# Redesigning a minibinder against a Streptomyces inactive transglutaminase protein

The target is the inactive transglutaminase fused to 7 transmembrane helices domain-containing protein from Streptomyces.

Target sequence: MSERGVRRRRFDTAHLWVTTVTGLVALAISLYNFATLQRTPEIDVHLPHLVRIEPRAPGNSVHVFLQPTISTRIRTEDVEVVTDARLELKPADPGVPTPAFYWNESGAWIYDFDANQVNYNRVADPTPLVVSQDKPQQPTILFHARDWAFRKGRYTGSLVLQRASSGTPVTKRFCIEVSDAALKTFSQAPERAFFELRNDVPGPGPGKKPAASDCYSFH

Starting binder sequence: GELEFTIEIEVEIDDEDYILEITVEVDVDITTGEGLRELMEAVEDAIEDAFEENFGDEVDIMINPEPYGDFVSLSILVNDKNTGNNYFTQVTVS

In silico complex, binder last:
Amino acid sequence: MSERGVRRRRFDTAHLWVTTVTGLVALAISLYNFATLQRTPEIDVHLPHLVRIEPRAPGNSVHVFLQPTISTRIRTEDVEVVTDARLELKPADPGVPTPAFYWNESGAWIYDFDANQVNYNRVADPTPLVVSQDKPQQPTILFHARDWAFRKGRYTGSLVLQRASSGTPVTKRFCIEVSDAALKTFSQAPERAFFELRNDVPGPGPGKKPAASDCYSFH
Amino acid sequence: GELEFTIEIEVEIDDEDYILEITVEVDVDITTGEGLRELMEAVEDAIEDAFEENFGDEVDIMINPEPYGDFVSLSILVNDKNTGNNYFTQVTVS
Repeated sequence: MSERGVRRRRFDTAHLWVTTVTGLVALAISLYNFATLQRTPEIDVHLPHLVRIEPRAPGNSVHVFLQPTISTRIRTEDVEVVTDARLELKPADPGVPTPAFYWNESGAWIYDFDANQVNYNRVADPTPLVVSQDKPQQPTILFHARDWAFRKGRYTGSLVLQRASSGTPVTKRFCIEVSDAALKTFSQAPERAFFELRNDVPGPGPGKKPAASDCYSFH
Repeated sequence: GELEFTIEIEVEIDDEDYILEITVEVDVDITTGEGLRELMEAVEDAIEDAFEENFGDEVDIMINPEPYGDFVSLSILVNDKNTGNNYFTQVTVS
């Protein structure tokens, strides 16, 4: 009986366990890396305190301008592409027709401080937005609804962003409230007039926090 | 006129909560466009200085001012370079 035979058997068994454990660790690391690479980018969407509307847009239409800040929480070099943006606006009153909004264009607001006035400029047709950790996006998106007008009441709004990496959209909810007084002001203004809707009712002075509101409204 | 006010910004950096108190002192006439612009710039500068002083180059910020009448609303996106997380906050000055 050879002592070499016994040592070779134990050595082979120990080598087998080391090889097996090493292989399992390598597989686990590979699966972890693969699973990490399969994660879709997370997109954060924020709306400012201000939404602008053009309630008497040309052709018996309404324009709603949203200015979302779109960012990602991903610590990787991955990017996300927002391929489409849609606005859903659902009236609380079922007697009010639901509008069909679509992304008409991207634009920019130009502030004339000397005249204390804001103007709108068209920048581009709808185009995909590339978002990464160090490159957030803040487009001004014009949504257009034909043959529709605001009525008095509350509207639940949803900004729906489609992503290239996932069939599941990212949705940012908000609401709009339109009073009779607001409608009167809209009707008395020239066509193409812009109106600011705010959800942060102005405070009493500089540095004071305004009262938070649930809905964007005209003040 | 001469204005002095304090802005509070709550932010989470590296999983820790912070409250920044930012004092702004400015001599402007907010009823004029030039005064409103000066107020906006003073607030932006004060916020940038506060984040630089408290966090240095650990964060990047993006400030978007939206003046309206006689006040300014600012949207602030804070990027934590260590975690990659972004935090959004808003301030209104009137």

The structures and binding effects described here may be plausible, but all are computed and none has been measured.

## 1. Leu3 to Val and Tyr68 to Ile

This mutant is built from the starting binder by changing Leu3 to Val and Tyr68 to Ile, and its predicted binding is neither stronger nor weaker. Position 3, in the first strand, has no lasting target contact with either side chain. In the third strand, Tyr68 rests against the target's Glu196 and Arg198, whereas Ile keeps Glu196 and trades Arg198 for Leu50. One contact may offset the other, and neither replacement is kept.

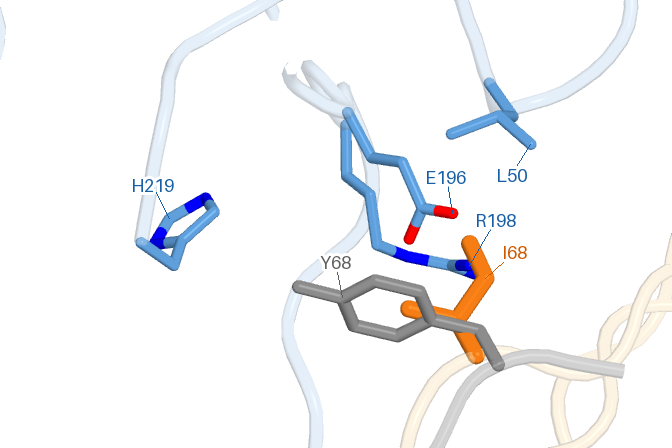
Tyr68 to Ile, with the old side chain in gray, the new one in orange, and the target's Leu50, Glu196, Arg198 and His219 in blue. In every panel, a dashed line is a polar contact in that particular model; the text counts only contacts that most of the models share.

## 2. Asn82 to Asp

The Asn82 to Asp mutant is expected to bind about as well as the starting design. In a binder loop, Asn82 uses its backbone to hydrogen-bond with the target's Arg75, while Asp makes no persistent contact. That bond apparently matters little, and Asn stays.

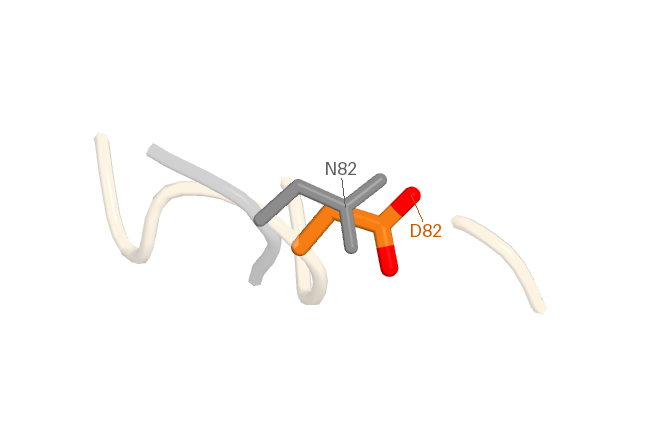
Asn82 to Asp, with no target residue near enough to draw.

## 3. Tyr68 to Arg

The replacement under evaluation is Tyr68 to Arg, and the result is modelled to bind as tightly as the starting design. Arg forms a salt bridge with the target's Glu196, but loses the contact Tyr has with the target's Arg198. The binder's Ser73 also loses its hydrogen bond to Arg198. These losses may cancel the benefit of pairing charges, and Tyr is retained.

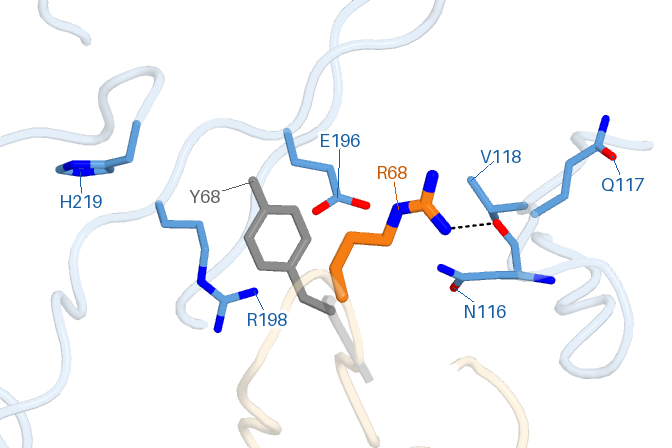
Tyr68 to Arg, with target residues including Glu196, Arg198 and His219.

## 4. Glu66 to Gln

If the binder carries Glu66 to Gln, its predicted affinity rises. Both side chains lie against the target's Pro48 from the third strand, but Gln adds a hydrogen bond to the target's Gln67. A neutral amide can donate hydrogen bonds as well as accept them, which may suit this spot better than a carboxylate. The binder's Gln90 also switches from the side chain of target His49 to the backbone of Leu47 and His49. This mutant becomes the best design so far.

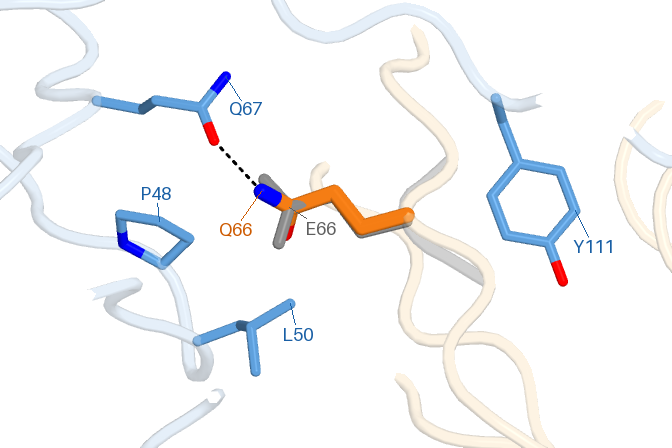
Glu66 to Gln, with the target's Pro48, Leu50, Gln67 and Tyr111.

## 5. Thr92 to Gln

For Thr92 to Gln, the predicted call is worse binding than the best design so far. Thr92, in the fifth strand, hydrogen-bonds to the target's Asp200. Gln keeps that bond, touches Pro202 and forms a backbone bond with Gly207. However, the binder's Asn86 leaves target Ser71, and its Gln90 loses the bond to target Leu47. The longer side chain may gain locally at the expense of the rest of the strand, so Thr stays.

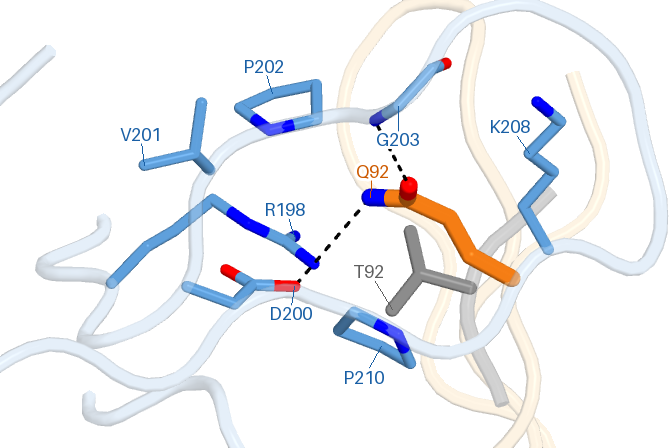
Thr92 to Gln, with target residues including Arg198, Asp200, Pro202 and Lys208.

## 6. Leu36 to Trp

According to the prediction, the Leu36 to Trp mutant binds less well than the best design so far. Leu36, in the helix, only grazes the target's Asn116, while Trp settles against the target's Phe113. That aromatic pairing looks attractive, and the contacts do not explain the decline. The bulky ring may be hard to accommodate, and it is dropped.

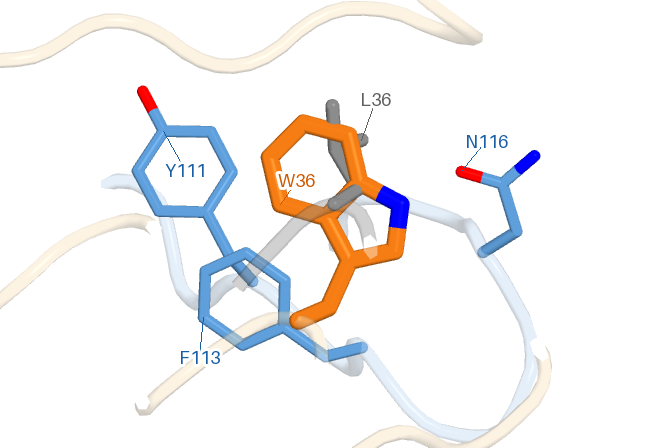
Leu36 to Trp, with the target's Tyr111, Phe113 and Asn116.

## 7. Asn79 to Arg

Built from the best design so far, the Asn79 to Arg mutant is predicted to be the stronger binder. Asn79, in the fourth strand, hardly reaches the target's Gln133. Arg lies along Gln133 and Asp134 and hydrogen-bonds to the Gln133 backbone. Its length probably helps it reach this loop, and its positive charge may suit the acidic Asp134, although no salt bridge appears. Arg79 is carried forward with Gln66.

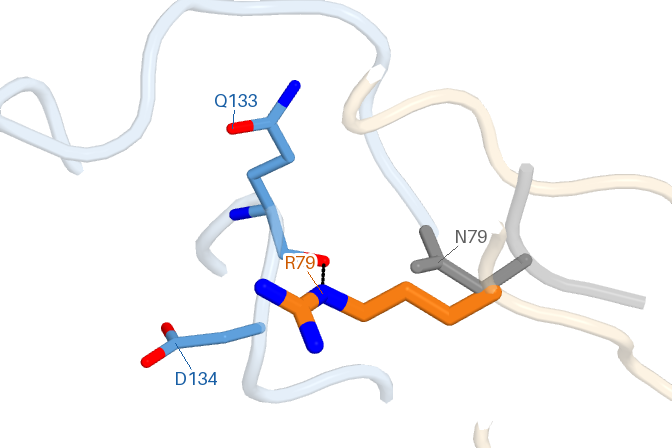
Asn79 to Arg, with the target's Gln133 and Asp134.

## 8. Phe71 to Leu

The Phe71 to Leu mutant probably binds more weakly, going by the model. In the best design so far, the ring of Phe71 extends from the fourth strand to the target's Pro202. Leu touches the target's Arg198 instead. Aromatic rings pack well against proline, so a smaller aliphatic group may be a poor substitute. Phe is retained.

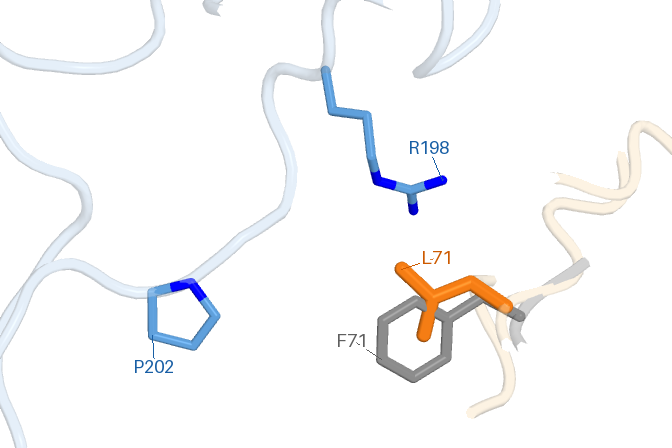
Phe71 to Leu, with the target's Arg198 and Pro202.

## 9. Ile63 to Met

With Ile63 to Met under evaluation, computed binding matches that of the best design so far. Neither residue makes lasting contact with the target from this third-strand position. Swapping one hydrophobic side chain for another seems to leave the interface alone, and Ile stays.

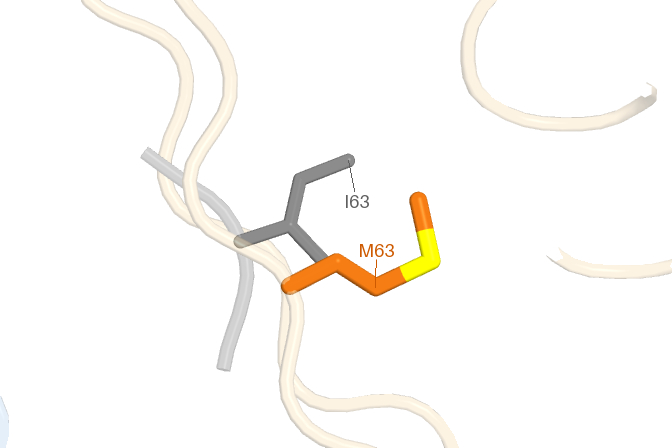
Ile63 to Met, with no target residue close enough to show.

## 10. Glu12 to Pro and Ile13 to Glu

Should the binder carry both Glu12 to Pro and Ile13 to Glu, its predicted affinity holds steady. Neither original residue, both in the first strand, engages the target. Pro12 brushes the target's Ile74, while Glu13 stays out of contact. The binder shifts, bringing its Ser73 against target His49 but moving its Met62 off target Pro136, among other exchanges. Gains and losses seem to balance, and the pair is not adopted.

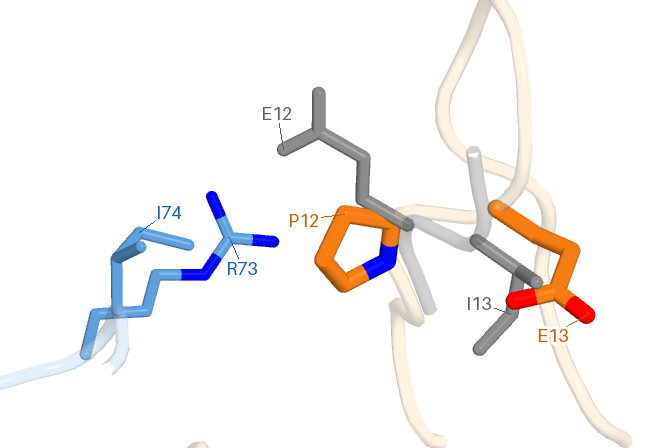
Glu12 to Pro and Ile13 to Glu, with the target's Arg73 and Ile74.

## 11. Leu77 to Gln

Leu77 to Gln draws a prediction of weaker binding than the best design so far. Leu77, in the fourth strand, sits against the target's Thr69 and Pro136. Gln touches the same residues but gains no hydrogen bond with them. Covering a polar amide without giving it a partner is generally costly, which may explain the result. Leu remains.

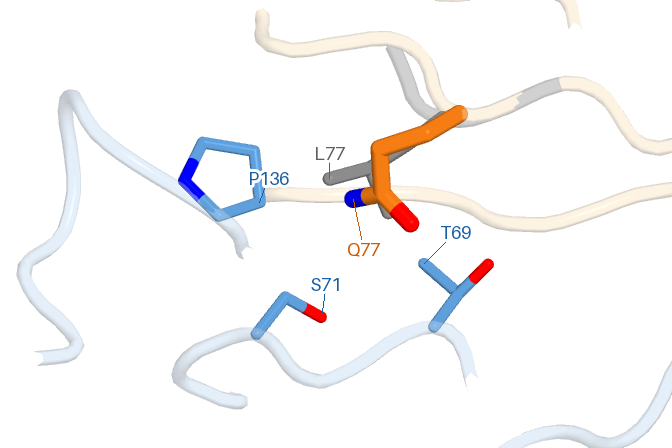
Leu77 to Gln, with the target's Thr69, Ser71 and Pro136.

## 12. Glu12 to Pro and Gly56 to Asp

According to the prediction, combining Glu12 to Pro with Gly56 to Asp improves on the best design so far. Unlike Glu, Pro12 lightly touches the target's Arg73 and Ile74. Loop position 56 has no lasting target contact before or after. The binder's Glu10 gains a backbone hydrogen bond to target Arg73 and its Asn85 meets target Ile74, while its Arg79 loses the bond to target Gln133.

Pro12 makes no clear difference when paired with Glu13, and neither of the present replacements is tested alone, so the credit cannot be assigned. Both are carried forward.

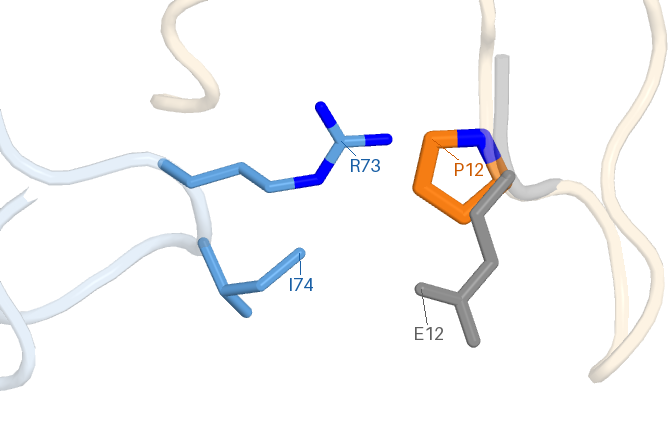
Glu12 to Pro, with the target's Arg73 and Ile74.

## 13. Tyr68 to Leu

The Tyr68 to Leu mutant, made from the best design so far, is predicted to be neither stronger nor weaker. Tyr now touches the target's Arg198 and hydrogen-bonds to the backbone of its His219. Leu gives up that bond but contacts both Glu196 and Arg198. Together with the Ile and Arg results, this suggests a tolerant position. Tyr stays.

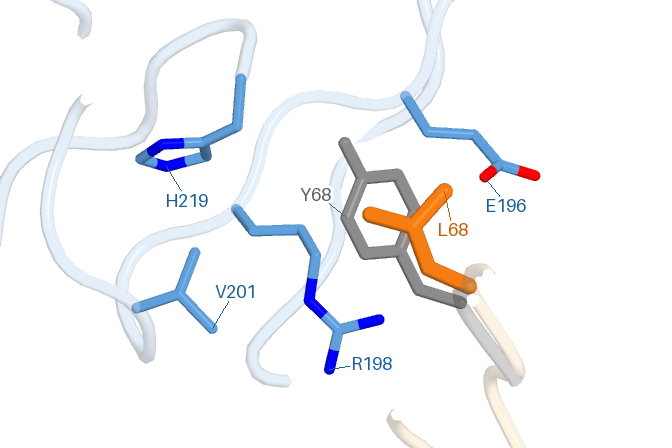
Tyr68 to Leu, with the target's Glu196, Arg198, Val201 and His219.

## 14. Asn86 to Leu

The Asn86 to Leu mutant is expected to bind far worse than the best design so far. From the fifth strand, Asn86 rests on the target's Ser71, hydrogen-bonds to the backbone of its Thr72 and Gln133, and pairs backbone to backbone with its Arg73. Leu is similar in size but has no side-chain donor or acceptor. It makes only glancing contact, and even the backbone pairing disappears. The amide probably anchors this region, and Asn is kept.

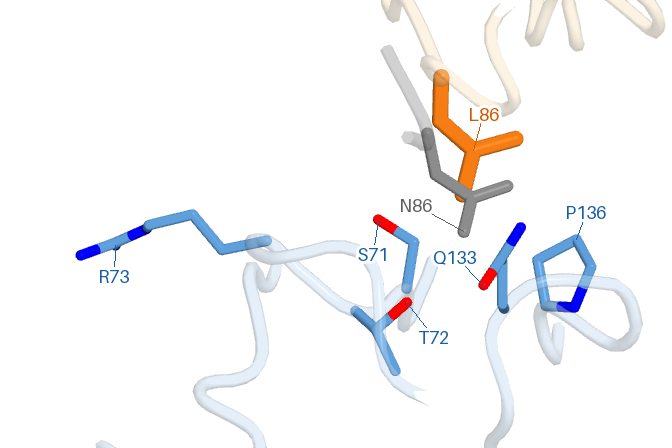
Asn86 to Leu, with the target's Ser71, Thr72, Arg73, Gln133 and Pro136.

## 15. Pro67 to Phe

Next comes Pro67 to Phe, which gives a looser predicted binder than the best design so far. Pro67, in the third strand, nestles against the target's Tyr111 and Phe113. Phe keeps those contacts and adds backbone hydrogen bonds to the target's Arg52 and Tyr111. Elsewhere, the binder's Gln66 leaves target Leu50, its Ser73 leaves target His49, and its Glu10 loses target Arg73. The larger residue may disturb how the sheet sits, and Pro is retained.

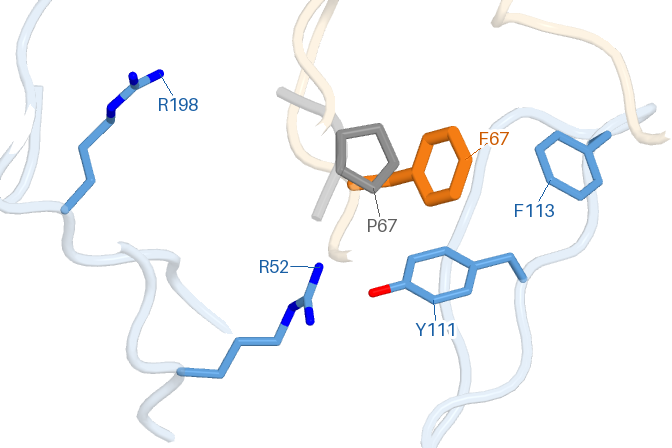
Pro67 to Phe, with the target's Arg52, Tyr111, Phe113 and Arg198.

## 16. Gly84 to Arg

If the binder carries Gly84 to Arg, its modelled affinity falls. Gly84, in the fifth strand, only skims the target's Ile74, Arg75 and Gln133. Arg forms salt bridges with the target's Glu77 and Asp134 and a backbone hydrogen bond to its Gln133. Yet the binder's Glu10, Pro67 and Leu77 lose contact with target Arg73, Phe113 and Ser71, respectively. Glycine's small size or backbone freedom may be worth more here than the charge pairs, so it stays.

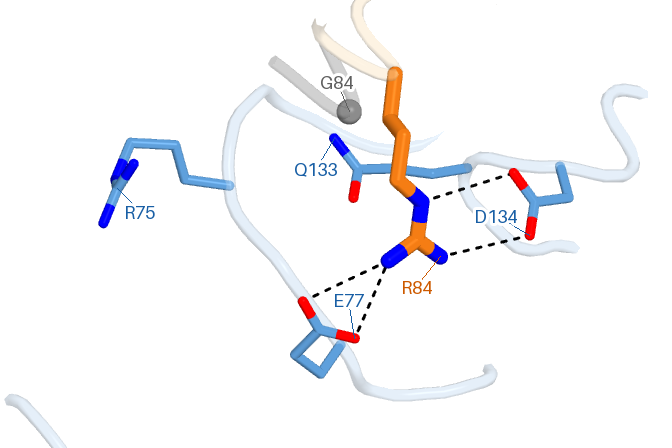
Gly84 to Arg, with the target's Arg75, Glu77, Gln133 and Asp134.

## 17. Val72 to Ala

For Val72 to Ala, the computed call is better binding than the best design so far. Val72, in the fourth strand, has no lasting target contact, and Ala only brushes the target's Arg198. The larger changes are around the binder's helix: Leu36 meets target Tyr111, Arg37 meets target Phe113, and the nearby Thr31 forms a backbone hydrogen bond to target Asn116. Binder Pro67 meanwhile leaves Phe113. The smaller side chain may act indirectly by letting the helix settle toward the target. Ala72 is carried forward.

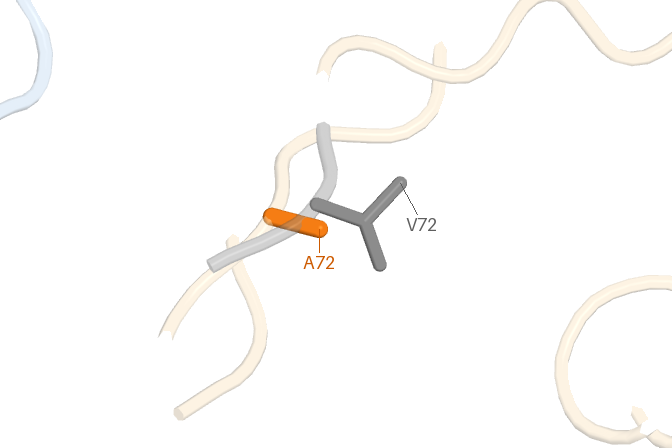
Val72 to Ala, with no target residue within drawing range.

## 18. Asn82 to Asp

According to the prediction, Asn82 to Asp, now made in the best design so far, leaves binding about the same. In this background, neither loop residue holds a contact with the target. The result agrees with the earlier Asp82 mutant, and Asn stays.

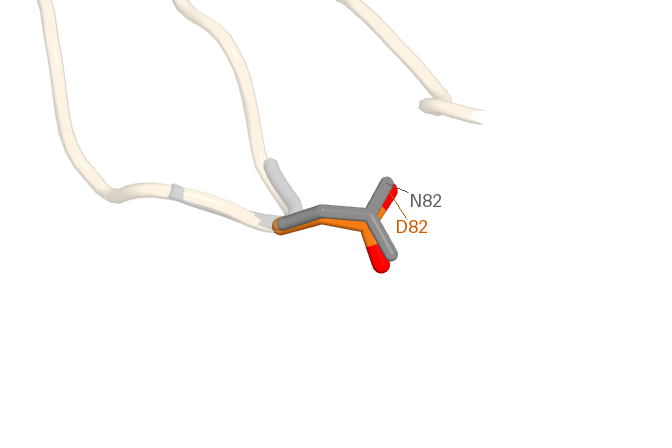
Asn82 to Asp, with no target residue near enough to appear.

## What the predictions favor for this target

The best design overall carries Glu12 to Pro, Gly56 to Asp, Glu66 to Gln, Val72 to Ala and Asn79 to Arg. It is predicted to bind far better than the starting design, and its interface is modelled with confidence.

Final binder sequence: GELEFTIEIEVPIDDEDYILEITVEVDVDITTGEGLRELMEAVEDAIEDAFEENFDDEVDIMINPQPYGDFASLSILVRDKNTGNNYFTQVTVS

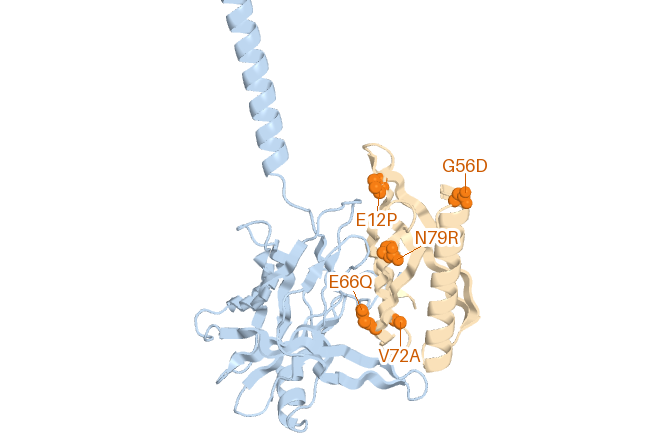
The final complex, with the target in pale blue, the binder in pale orange, and side chains that differ from the start as orange spheres.

The predictions favor a binder whose sheet combines well-placed polar groups with nonpolar packing. The clearest need is at binder position 86, where Asn bonds to the backbone of target Thr72 and Gln133. Also on the binder, they favor a neutral amide at 66 near target Leu50, a long, positive Arg at 79 beside target Asp134, and a short Thr at 92 bonding to target Asp200. Gln90 bonds to the target's Leu47 and His49, though it is never varied.

For packing, they favor the binder's hydrophobic Leu77 against target Thr69 and Pro136, its aromatic Phe71 against target Pro202, and its compact Pro67 against target Tyr111. A small Ala at 72 accompanies helix contact with the target's Tyr111 and Phe113. Pro12 and Asp56 are supported only as a pair, while binder positions 63, 68 and 82 tolerate the replacements tried.

The predictions argue against making binder position 86 nonpolar, making 77 polar or removing the ring at 71. They also disfavor the larger side chains tried at 36, 67, 84 and 92. Each of those gains a local contact yet lowers predicted binding, so a new contact is best judged by how the whole interface responds.